# Designing a nanobody against a bacterial N-acetyltransferase, mutation by mutation

At the heart of this site is an aspartate on a strand of the target, an acidic residue that invites a positively charged partner. Around it lie a second acid, several lysines and arginines, and a greasy patch on a nearby helix. The target is an N-acetyltransferase from Eubacteriales, possibly just one domain of it, and the binder is a nanobody, which reaches its target mainly through three loops, CDR1, CDR2 and CDR3.

Target sequence: MMKIETERLYIRHFVNEDASICFEGWGTDEHLGDFIMGYPMNMDQMNSFVNAMVKNTNAWVIVEKESGACIGYISFDIPYQELRIGEIGYVIGEKWHGKGYGTEAVKKMISEYLSKDRLYLIEAKCNIDNKPSLNLLEKVGFIKDGVLRKRRIDKNTGEYRDLVVYSITTNDK

Starting binder sequence: QVQLQESGGGLVQAGGSLRLSCAVSGIDFSRADMYWYRQAPGKQRELVAIINKFGVTWYADSAKGRFTISRDNTKNTVYLQMDNLKPEDTAVYYCNAERSFDQYWGQGTQVTVSS

Co-folded model of the target and the binder:
Amino acid sequence: MMKIETERLYIRHFVNEDASICFEGWGTDEHLGDFIMGYPMNMDQMNSFVNAMVKNTNAWVIVEKESGACIGYISFDIPYQELRIGEIGYVIGEKWHGKGYGTEAVKKMISEYLSKDRLYLIEAKCNIDNKPSLNLLEKVGFIKDGVLRKRRIDKNTGEYRDLVVYSITTNDK
Amino acid sequence: QVQLQESGGGLVQAGGSLRLSCAVSGIDFSRADMYWYRQAPGKQRELVAIINKFGVTWYADSAKGRFTISRDNTKNTVYLQMDNLKPEDTAVYYCNAERSFDQYWGQGTQVTVSS
């Protein structure tokens, strides 16, 4: 099994068996889904999510070494390989917030993907109301490119929300 | 050229069922998030259901328990199964695809529910 390590984390590809640990680790968080269209909110949805992620070589589950718990995931979407531009997505379960795990995981994966053999630029897009994610991106060293007005629909209210766009390039690290 | 073609609309009595289809070409369907919207005469277009690229679904309150969104990535097609239809479901139903914030719309298919 291919895995990437940090001080406190294993970061590895998904396997089919991961649905239960993902559900327990972050799939039960009532508020993380507020910012993500199609956030898996039950085991059937989590099984569908994991099944898709197992087929994605740019998708990674994050495991905390001491507990063995799944604390979240990171994925990269690379629509055009020749442009060397990708988009990062990630989730860190609420019970692991405030401990630097998100920063630790995202920093490591940015380092793995920003290279002359992979990506030149990584983009991140975040609902303007998702303050923990905005803070994480800035702490990692992403640079704010701008705000895209009204690009996300709030599932709870039906109102459109602004989307903040960040990026980081090989020249920034 | 990206094309979205809805089908399956029509006239149905209250309590009946219809299955809408939307065939998608010109984009990588497996990486697209798919939406169904509807617009009744004189009303604003409203979101009905979502199925994202991972197969995770969401439904508006008006659709929960009666409508089921699904996708078949081998046929590049998204579906909306509509059961227990009510006159208030009468609308033009639009398929929408989103890929990296680019949005593509179909032309719509009319659903008419008579009492």

Numbering runs sequentially along each chain. The central aspartate is the target's D77, and in the starting model it forms salt bridges with two binder arginines, R31 in CDR1 and R99 in CDR3. The binder's F54 and V56, in CDR2, lie against the target's helical patch around F49, while E98 in CDR3 pairs with the target's R152. All structures here are computed, and every change in binding is a prediction, not a measurement. Each design mutates the current lead, the best design so far.

## N52S

The first design changes N to S at position 52, in CDR2, and predicted binding stays about the same. The lead is unchanged. In the lead, the N52 side chain hydrogen-bonds to the backbone of the target's G38. S52 only grazes that residue, probably because its side chain is shorter. The near-equal ranking suggests that this one hydrogen bond contributes little to the predicted affinity here.

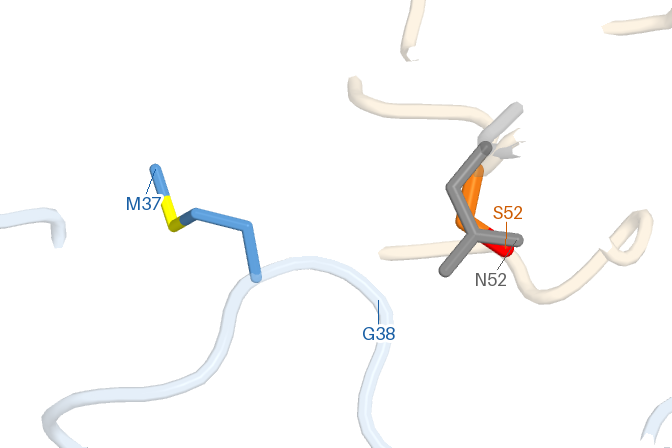
Binder mutation N52S near target residues M37 and G38, with the old side chain in gray, the new one in orange and the target in blue. Here and below, any dashes link polar atoms that lie close in one sampled model; the text counts only contacts that most of the models share.

## F54Y and F101G

This design combines F to Y at position 54, in CDR2, with F to G at position 101, in CDR3. The result is a predicted gain, and it becomes the current lead. Y54 keeps the contacts F54 had with the target's F49, A52 and M53, as expected of another aromatic ring. G101 gives up the phenylalanine's contacts with K125, R152 and L163, but its backbone now hydrogen-bonds to the target's R151. Elsewhere, the binder's R31 settles against P79, and the Q103 side chain hydrogen-bonds to the backbone of R151. The two mutations arrive together, so neither can claim the gain.

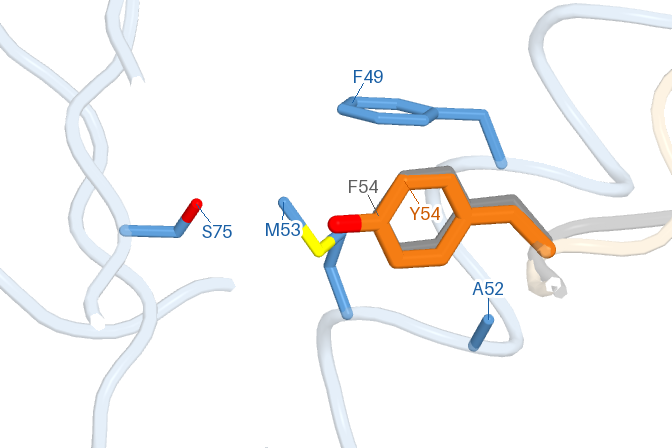
Binder mutation F54Y beside target residues F49, A52, M53 and S75.

## T57S, R99V and G101R

Three mutations come together: T to S at position 57 in CDR2, and R to V at 99 and G to R at 101, both in CDR3. The design shows a predicted loss, so the lead stays. S57 keeps the backbone hydrogen bond to the target's Q45. V99 has no charge to offer D77, and that salt bridge disappears. R101 finds a new one with the target's E123 and lies along K125, L148 and V165, while the neighboring S100 loses its hydrogen bond to E87. The missing charge pair at D77 may explain part of the loss, though the three mutations are not separated.

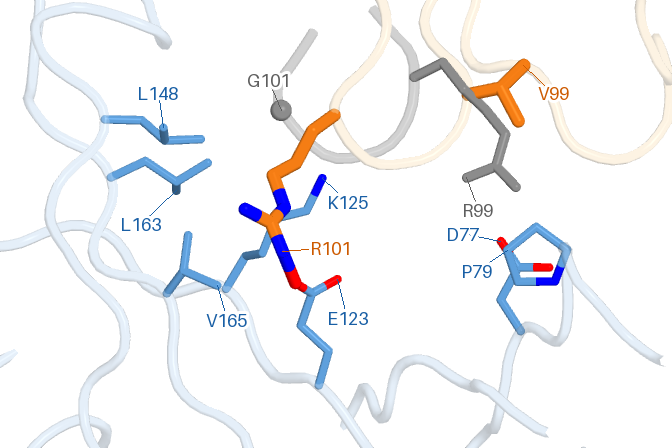
Binder mutations G101R and R99V among target residues D77, P79, E123, K125, L148, L163 and V165.

## G101D

Here G becomes D at position 101 in CDR3, and the predicted loss is large. The lead is kept. G101 had been contributing a backbone hydrogen bond to the target's R151. With D101 the model no longer settles on a reliable placement, so no contacts can be read from it. Charge alone does not explain this, since the target's nearby K125 and R152 are basic and might be expected to welcome an acid.

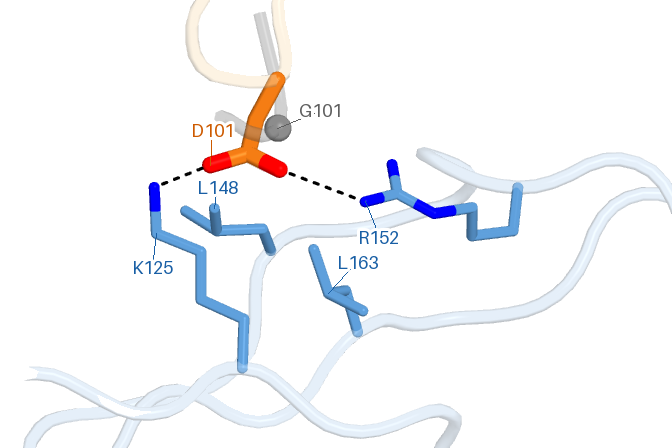
Binder mutation G101D near target residues K125, L148, R152 and L163.

## Y54R

Changing Y to R at position 54, in CDR2, brings a large predicted loss, and the lead stands. Y54 rests against the target's F49, A52 and M53, a mostly nonpolar surface. Once R54 takes its place, the binding pose can no longer be trusted. A likely reason is that a positively charged side chain suits this greasy patch poorly, whereas both aromatic residues tried here, F and Y, settle on it.

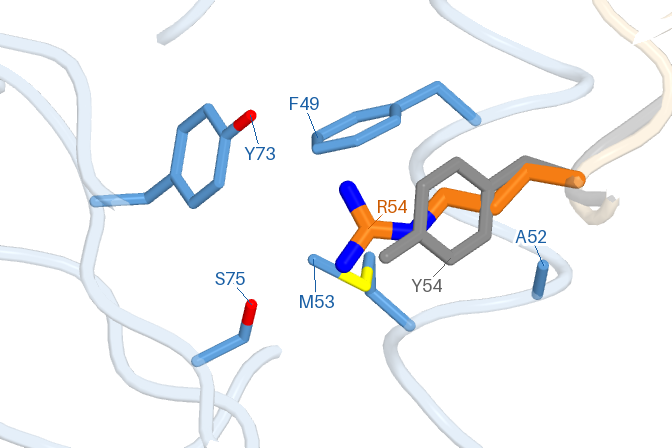
Binder mutation Y54R, laid onto the earlier design's pose, near target residues F49, A52, M53, Y73 and S75.

## Y35H, I50T and S100K

This design changes Y to H at position 35 in CDR1, I to T at 50 in CDR2 and S to K at 100 in CDR3. It suffers a large predicted loss and is set aside. In the lead, Y35 and I50 both touch the target's M37, and S100 hydrogen-bonds to E87 and K125. None of these contacts can be followed into the new model, whose pose is unreliable. The more polar H35 and T50 may suit M37 less well, but nothing here shows which of the three mutations does the damage.

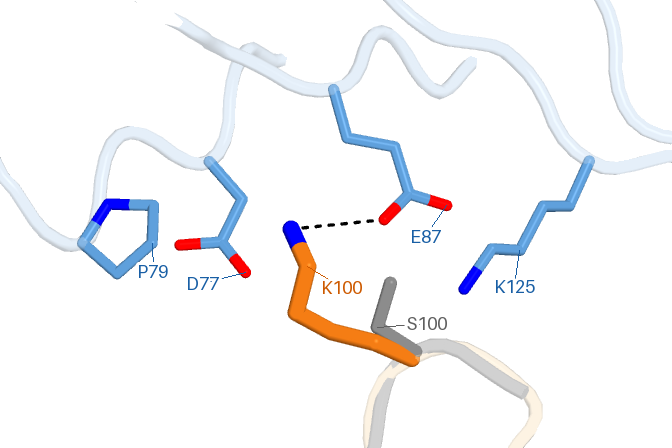
Binder mutation S100K near target residues D77, P79, E87 and K125.

## R31I and N52I

Two isoleucines enter, replacing R at position 31 in CDR1 and N at position 52 in CDR2. This is a predicted loss, and the lead does not change. R31 had a salt bridge to D77, a hydrogen bond to the backbone of I78 and contact with P79; I31 keeps only a faint touch on P79. I52 trades its hydrogen bond for nonpolar contact with G38. The binder's K53 does pick up a salt bridge to D77, but Y35 loses M37 and L47 loses K155. An uncharged side chain at 31 cannot pair with D77, which plausibly contributes to the loss.

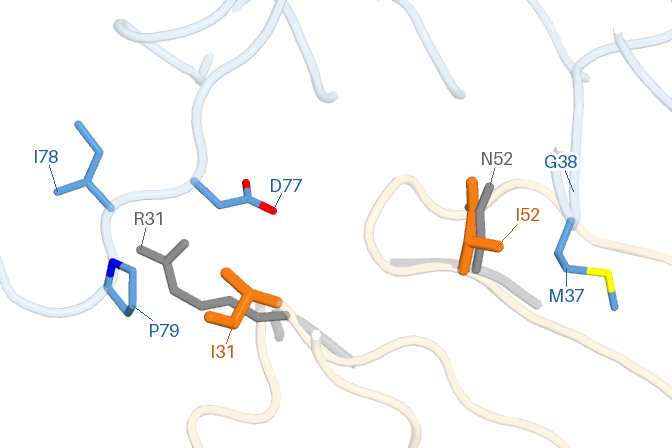
Binder mutations R31I and N52I around target residues M37, G38, D77, I78 and P79.

## D28I, W58F and D102V

Three positions change at once: D to I at 28 in CDR1, W to F at 58 in CDR2 and D to V at 102 in CDR3. Together they give a predicted gain and form the new lead. D28 and D102 had no steady contact; now I28 lies against the target's Y80 and V102 against R151. F58 leaves K155, which W58 had covered, for G38, M41 and Q45. Q103 gains a backbone-to-backbone pairing with R151, contact with R152 and a side-chain hydrogen bond to the backbone of I153. There are costs too: L47 loses K155, N52 loses its bond to G38, and V56 loses contact with G38. Swapping two idle acids for nonpolar side chains may help, but the credit belongs to the set.

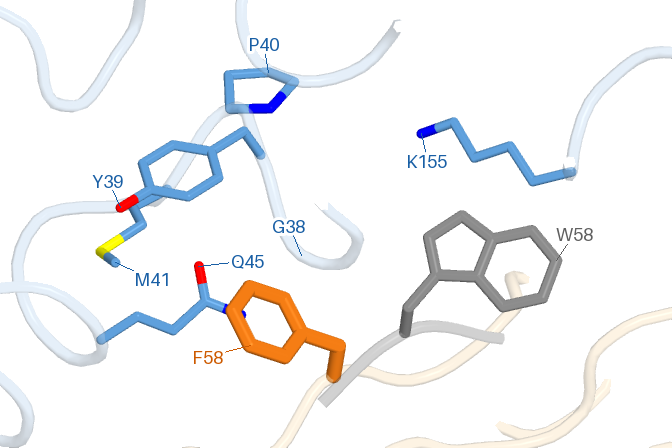
Binder mutation W58F near target residues G38, Y39, P40, M41, Q45 and K155.

## Y35P

A single mutation, Y to P at position 35 in CDR1, yields a predicted gain, and P35 joins the lead. Both residues touch the target's M37, so the direct contact survives the change. Around it, I28 reaches P79, E98 touches M37, and S100 exchanges a hydrogen bond to K125 for plain contact with it. Proline is nonpolar and so compatible with M37, but the contacts do not fully explain why it ranks above tyrosine.

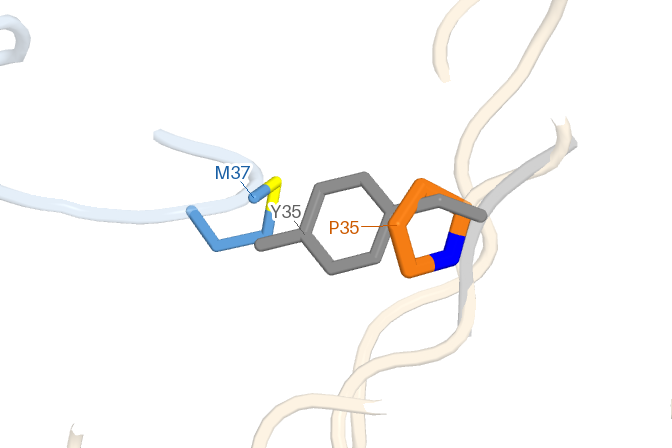
Binder mutation Y35P beside target residue M37.

## D33Y and V56I

This design pairs D to Y at position 33, in CDR1, with V to I at position 56, in CDR2. It is a predicted loss, and the lead carries on unchanged. Little in the interface says why. Y33 still touches the target's M37, as D33 did, and I56 still covers Q45, S48 and F49, as V56 did. The cause lies outside the listed contacts, and the pair leaves open which mutation is responsible.

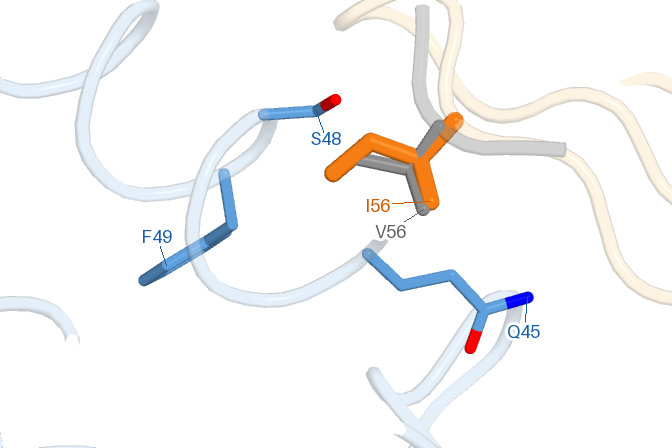
Binder mutation V56I over target residues Q45, S48 and F49.

## G55L

With G changed to L at position 55, in CDR2, the design shows a predicted gain and becomes the lead. G55 had no steady contact, and L55 itself comes only marginally close to the target's S48. The clearer changes are elsewhere: the N52 side chain hydrogen-bonds to the backbone of M37, and the S100 backbone bonds to K125. In exchange, F58 loses G38 and Q45, and R31 keeps its salt bridge to D77 but loses some closer contact with it. Any benefit therefore looks indirect, and the contacts do not settle its origin.

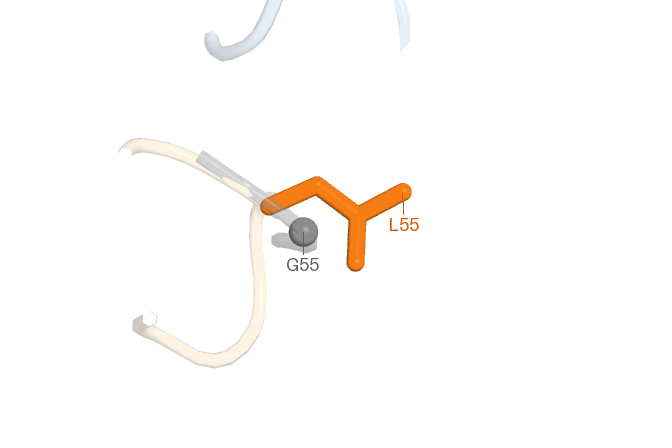
Binder mutation G55L, with no target residue close enough to be drawn.

## R31S, I50F and V56K

Three more mutations are combined: R to S at position 31 in CDR1, and I to F at 50 and V to K at 56, both in CDR2. The predicted loss is large, and the lead remains. In the lead, R31 pairs with D77, I50 touches M37, and V56 covers G38, Q45, S48 and F49. The new model offers no dependable pose in which to trace their replacements. S31 lacks the charge that D77 attracts, and K56 puts a charge where a small nonpolar side chain sat; either could contribute, but the design cannot separate them.

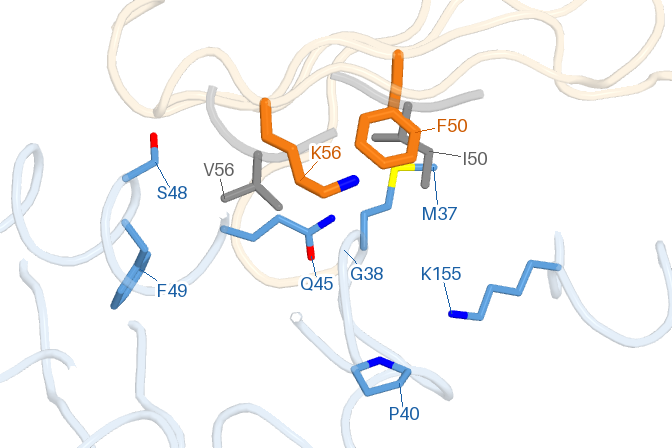
Binder mutations V56K and I50F near target residues M37, G38, P40, Q45, S48, F49 and K155.

## S100D

Position 100, in CDR3, changes from S to D, and the predicted loss is large. The lead stays as it is. S100 hydrogen-bonds to the target's E87 and K125. D100 still touches K125, but its negative charge now sits close to two others, D77 and E87. Repulsion between like charges is the likely problem, and a new contact between I50 and G38 does not make up for it.

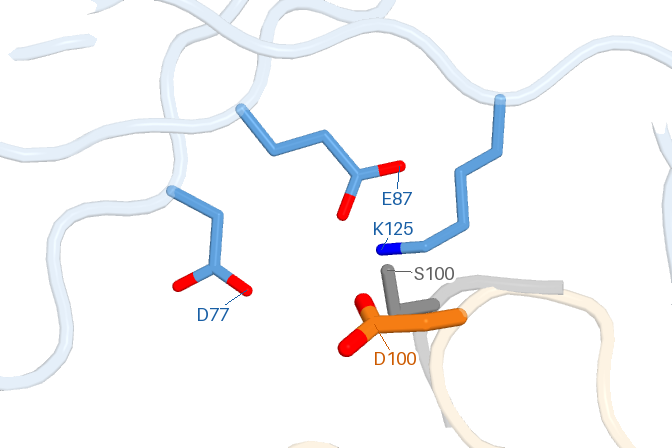
Binder mutation S100D near target residues D77, E87 and K125.

## S100R

The same position now goes from S to R, with predicted binding essentially level. The lead keeps S100. R100 gives up the hydrogen bonds to K125, but forms salt bridges with both D77 and E87 and a hydrogen bond to the backbone of D77. The new opposite-charge pairs probably offset what is lost, so arginine looks tolerated here without being an improvement.

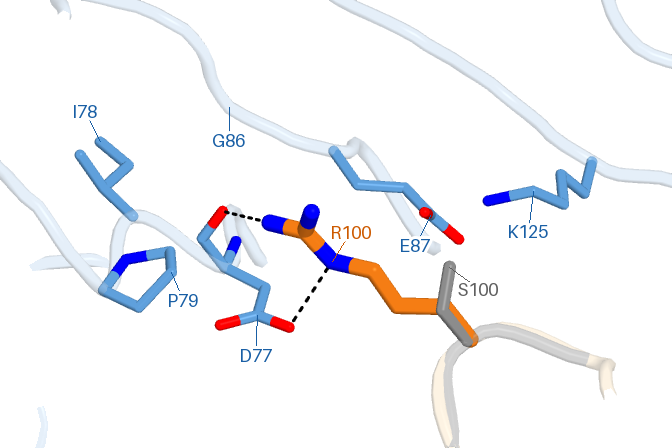
Binder mutation S100R among target residues D77, I78, P79, G86, E87 and K125.

## V56T

A change from V to T at position 56, in CDR2, gives a predicted loss, and V56 is retained. V56 touches the target's G38, Q45, S48 and F49; T56 holds on to Q45 alone. N52 also loses its hydrogen bond to the backbone of M37, while F58 gains G38 and E98 gains M37. The two side chains are similar in size, so threonine's greater polarity is the likelier reason for the weaker fit.

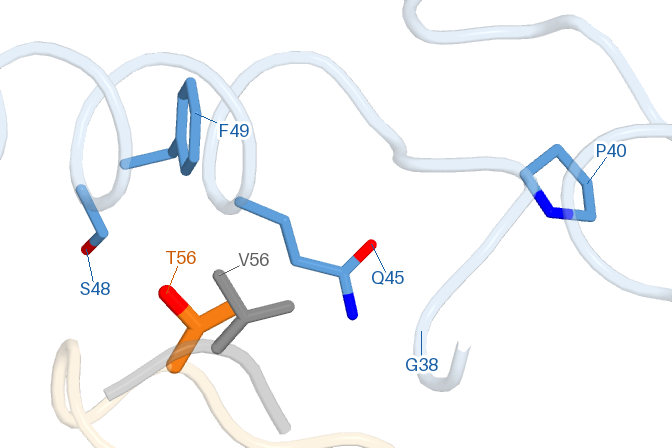
Binder mutation V56T near target residues G38, P40, Q45, S48 and F49.

## R31K and Q103M

This design joins R to K at position 31, in CDR1, with Q to M at position 103, in CDR3. It is a predicted loss, and the lead is not replaced. K31 preserves both the salt bridge to D77 and the contact with P79. M103 keeps the backbone pairing with R151 and the contact with R152, but its side chain touches I153 instead of hydrogen-bonding to that residue's backbone. I28 also loses Y80, while I50 gains G38. The lost hydrogen bond, which methionine cannot replace, may matter, though R31K is not ruled out.

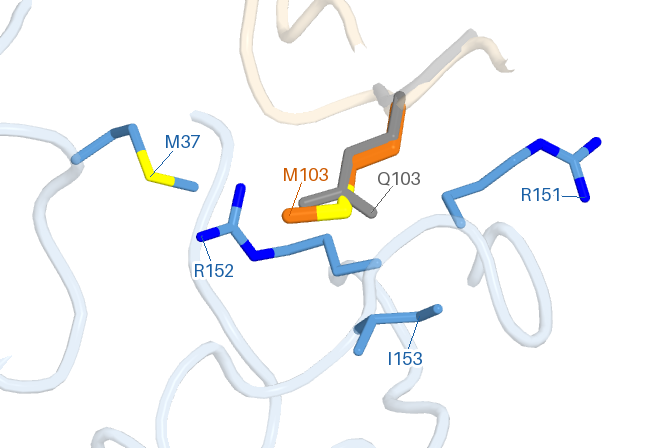
Binder mutation Q103M near target residues M37, R151, R152 and I153.

## The overall best design

The best design is the lead that took on G55L. It carries D28I, Y35P, F54Y, G55L, W58F, F101G and D102V, and its predicted improvement over the starting design is large. The model places its interface with confidence.

Final binder sequence: QVQLQESGGGLVQAGGSLRLSCAVSGIIFSRADMPWYRQAPGKQRELVAIINKYLVTFYADSAKGRFTISRDNTKNTVYLQMDNLKPEDTAVYYCNAERSGVQYWGQGTQVTVSS

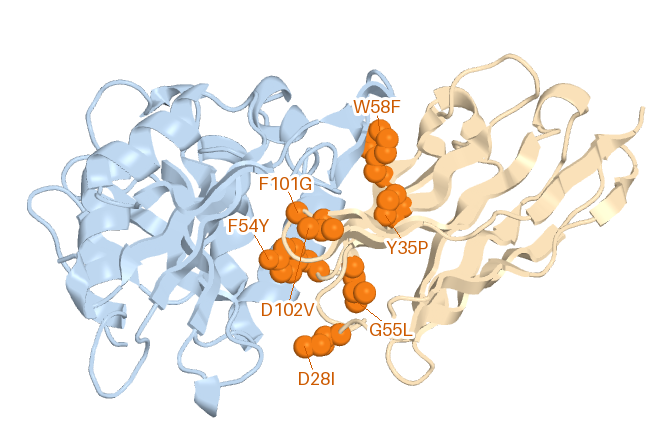
The whole final complex, with the target in pale blue, the binder in pale orange and the side chains that differ from the start as orange spheres.

## What this target wants from a binder

The predictions favor positive charge facing D77. In the best design, R31 and R99 both supply it. Every design that removes either one ranks lower, though always alongside other mutations. Lysine at 31 keeps the salt bridge, but it has been tried only together with Q103M.

The helical patch around F49 favors an aromatic residue at 54 and valine at 56. Arginine at 54 is strongly disfavored on its own, and threonine at 56 is disfavored on its own. Isoleucine and lysine at 56 also appear in lower-ranked designs, but in company. Near M37, the predictions favor proline at 35 and give no reason to move away from isoleucine at 50.

Position 100 lies close to both D77 and E87. Serine and arginine rank about equally there, while aspartate is best avoided; lysine remains unresolved because it was tested only in a group. Next to it, glycine at 101 is the favored choice: aspartate fails alone, and arginine ranks lower in combination. Glutamine at 103 seems worth keeping for its hydrogen bonds to the target's strand, though that too rests on a paired test.

Some gains are less easily explained. I28 and V102 replace acids that had no steady contact, and they arrive together with F58. L55 helps in the prediction while scarcely meeting the target. N52 tolerates serine, at least in the starting design. In short, the predictions favor arginines for D77, nonpolar or aromatic side chains for the helix and M37, and no added negative charge beside D77 and E87.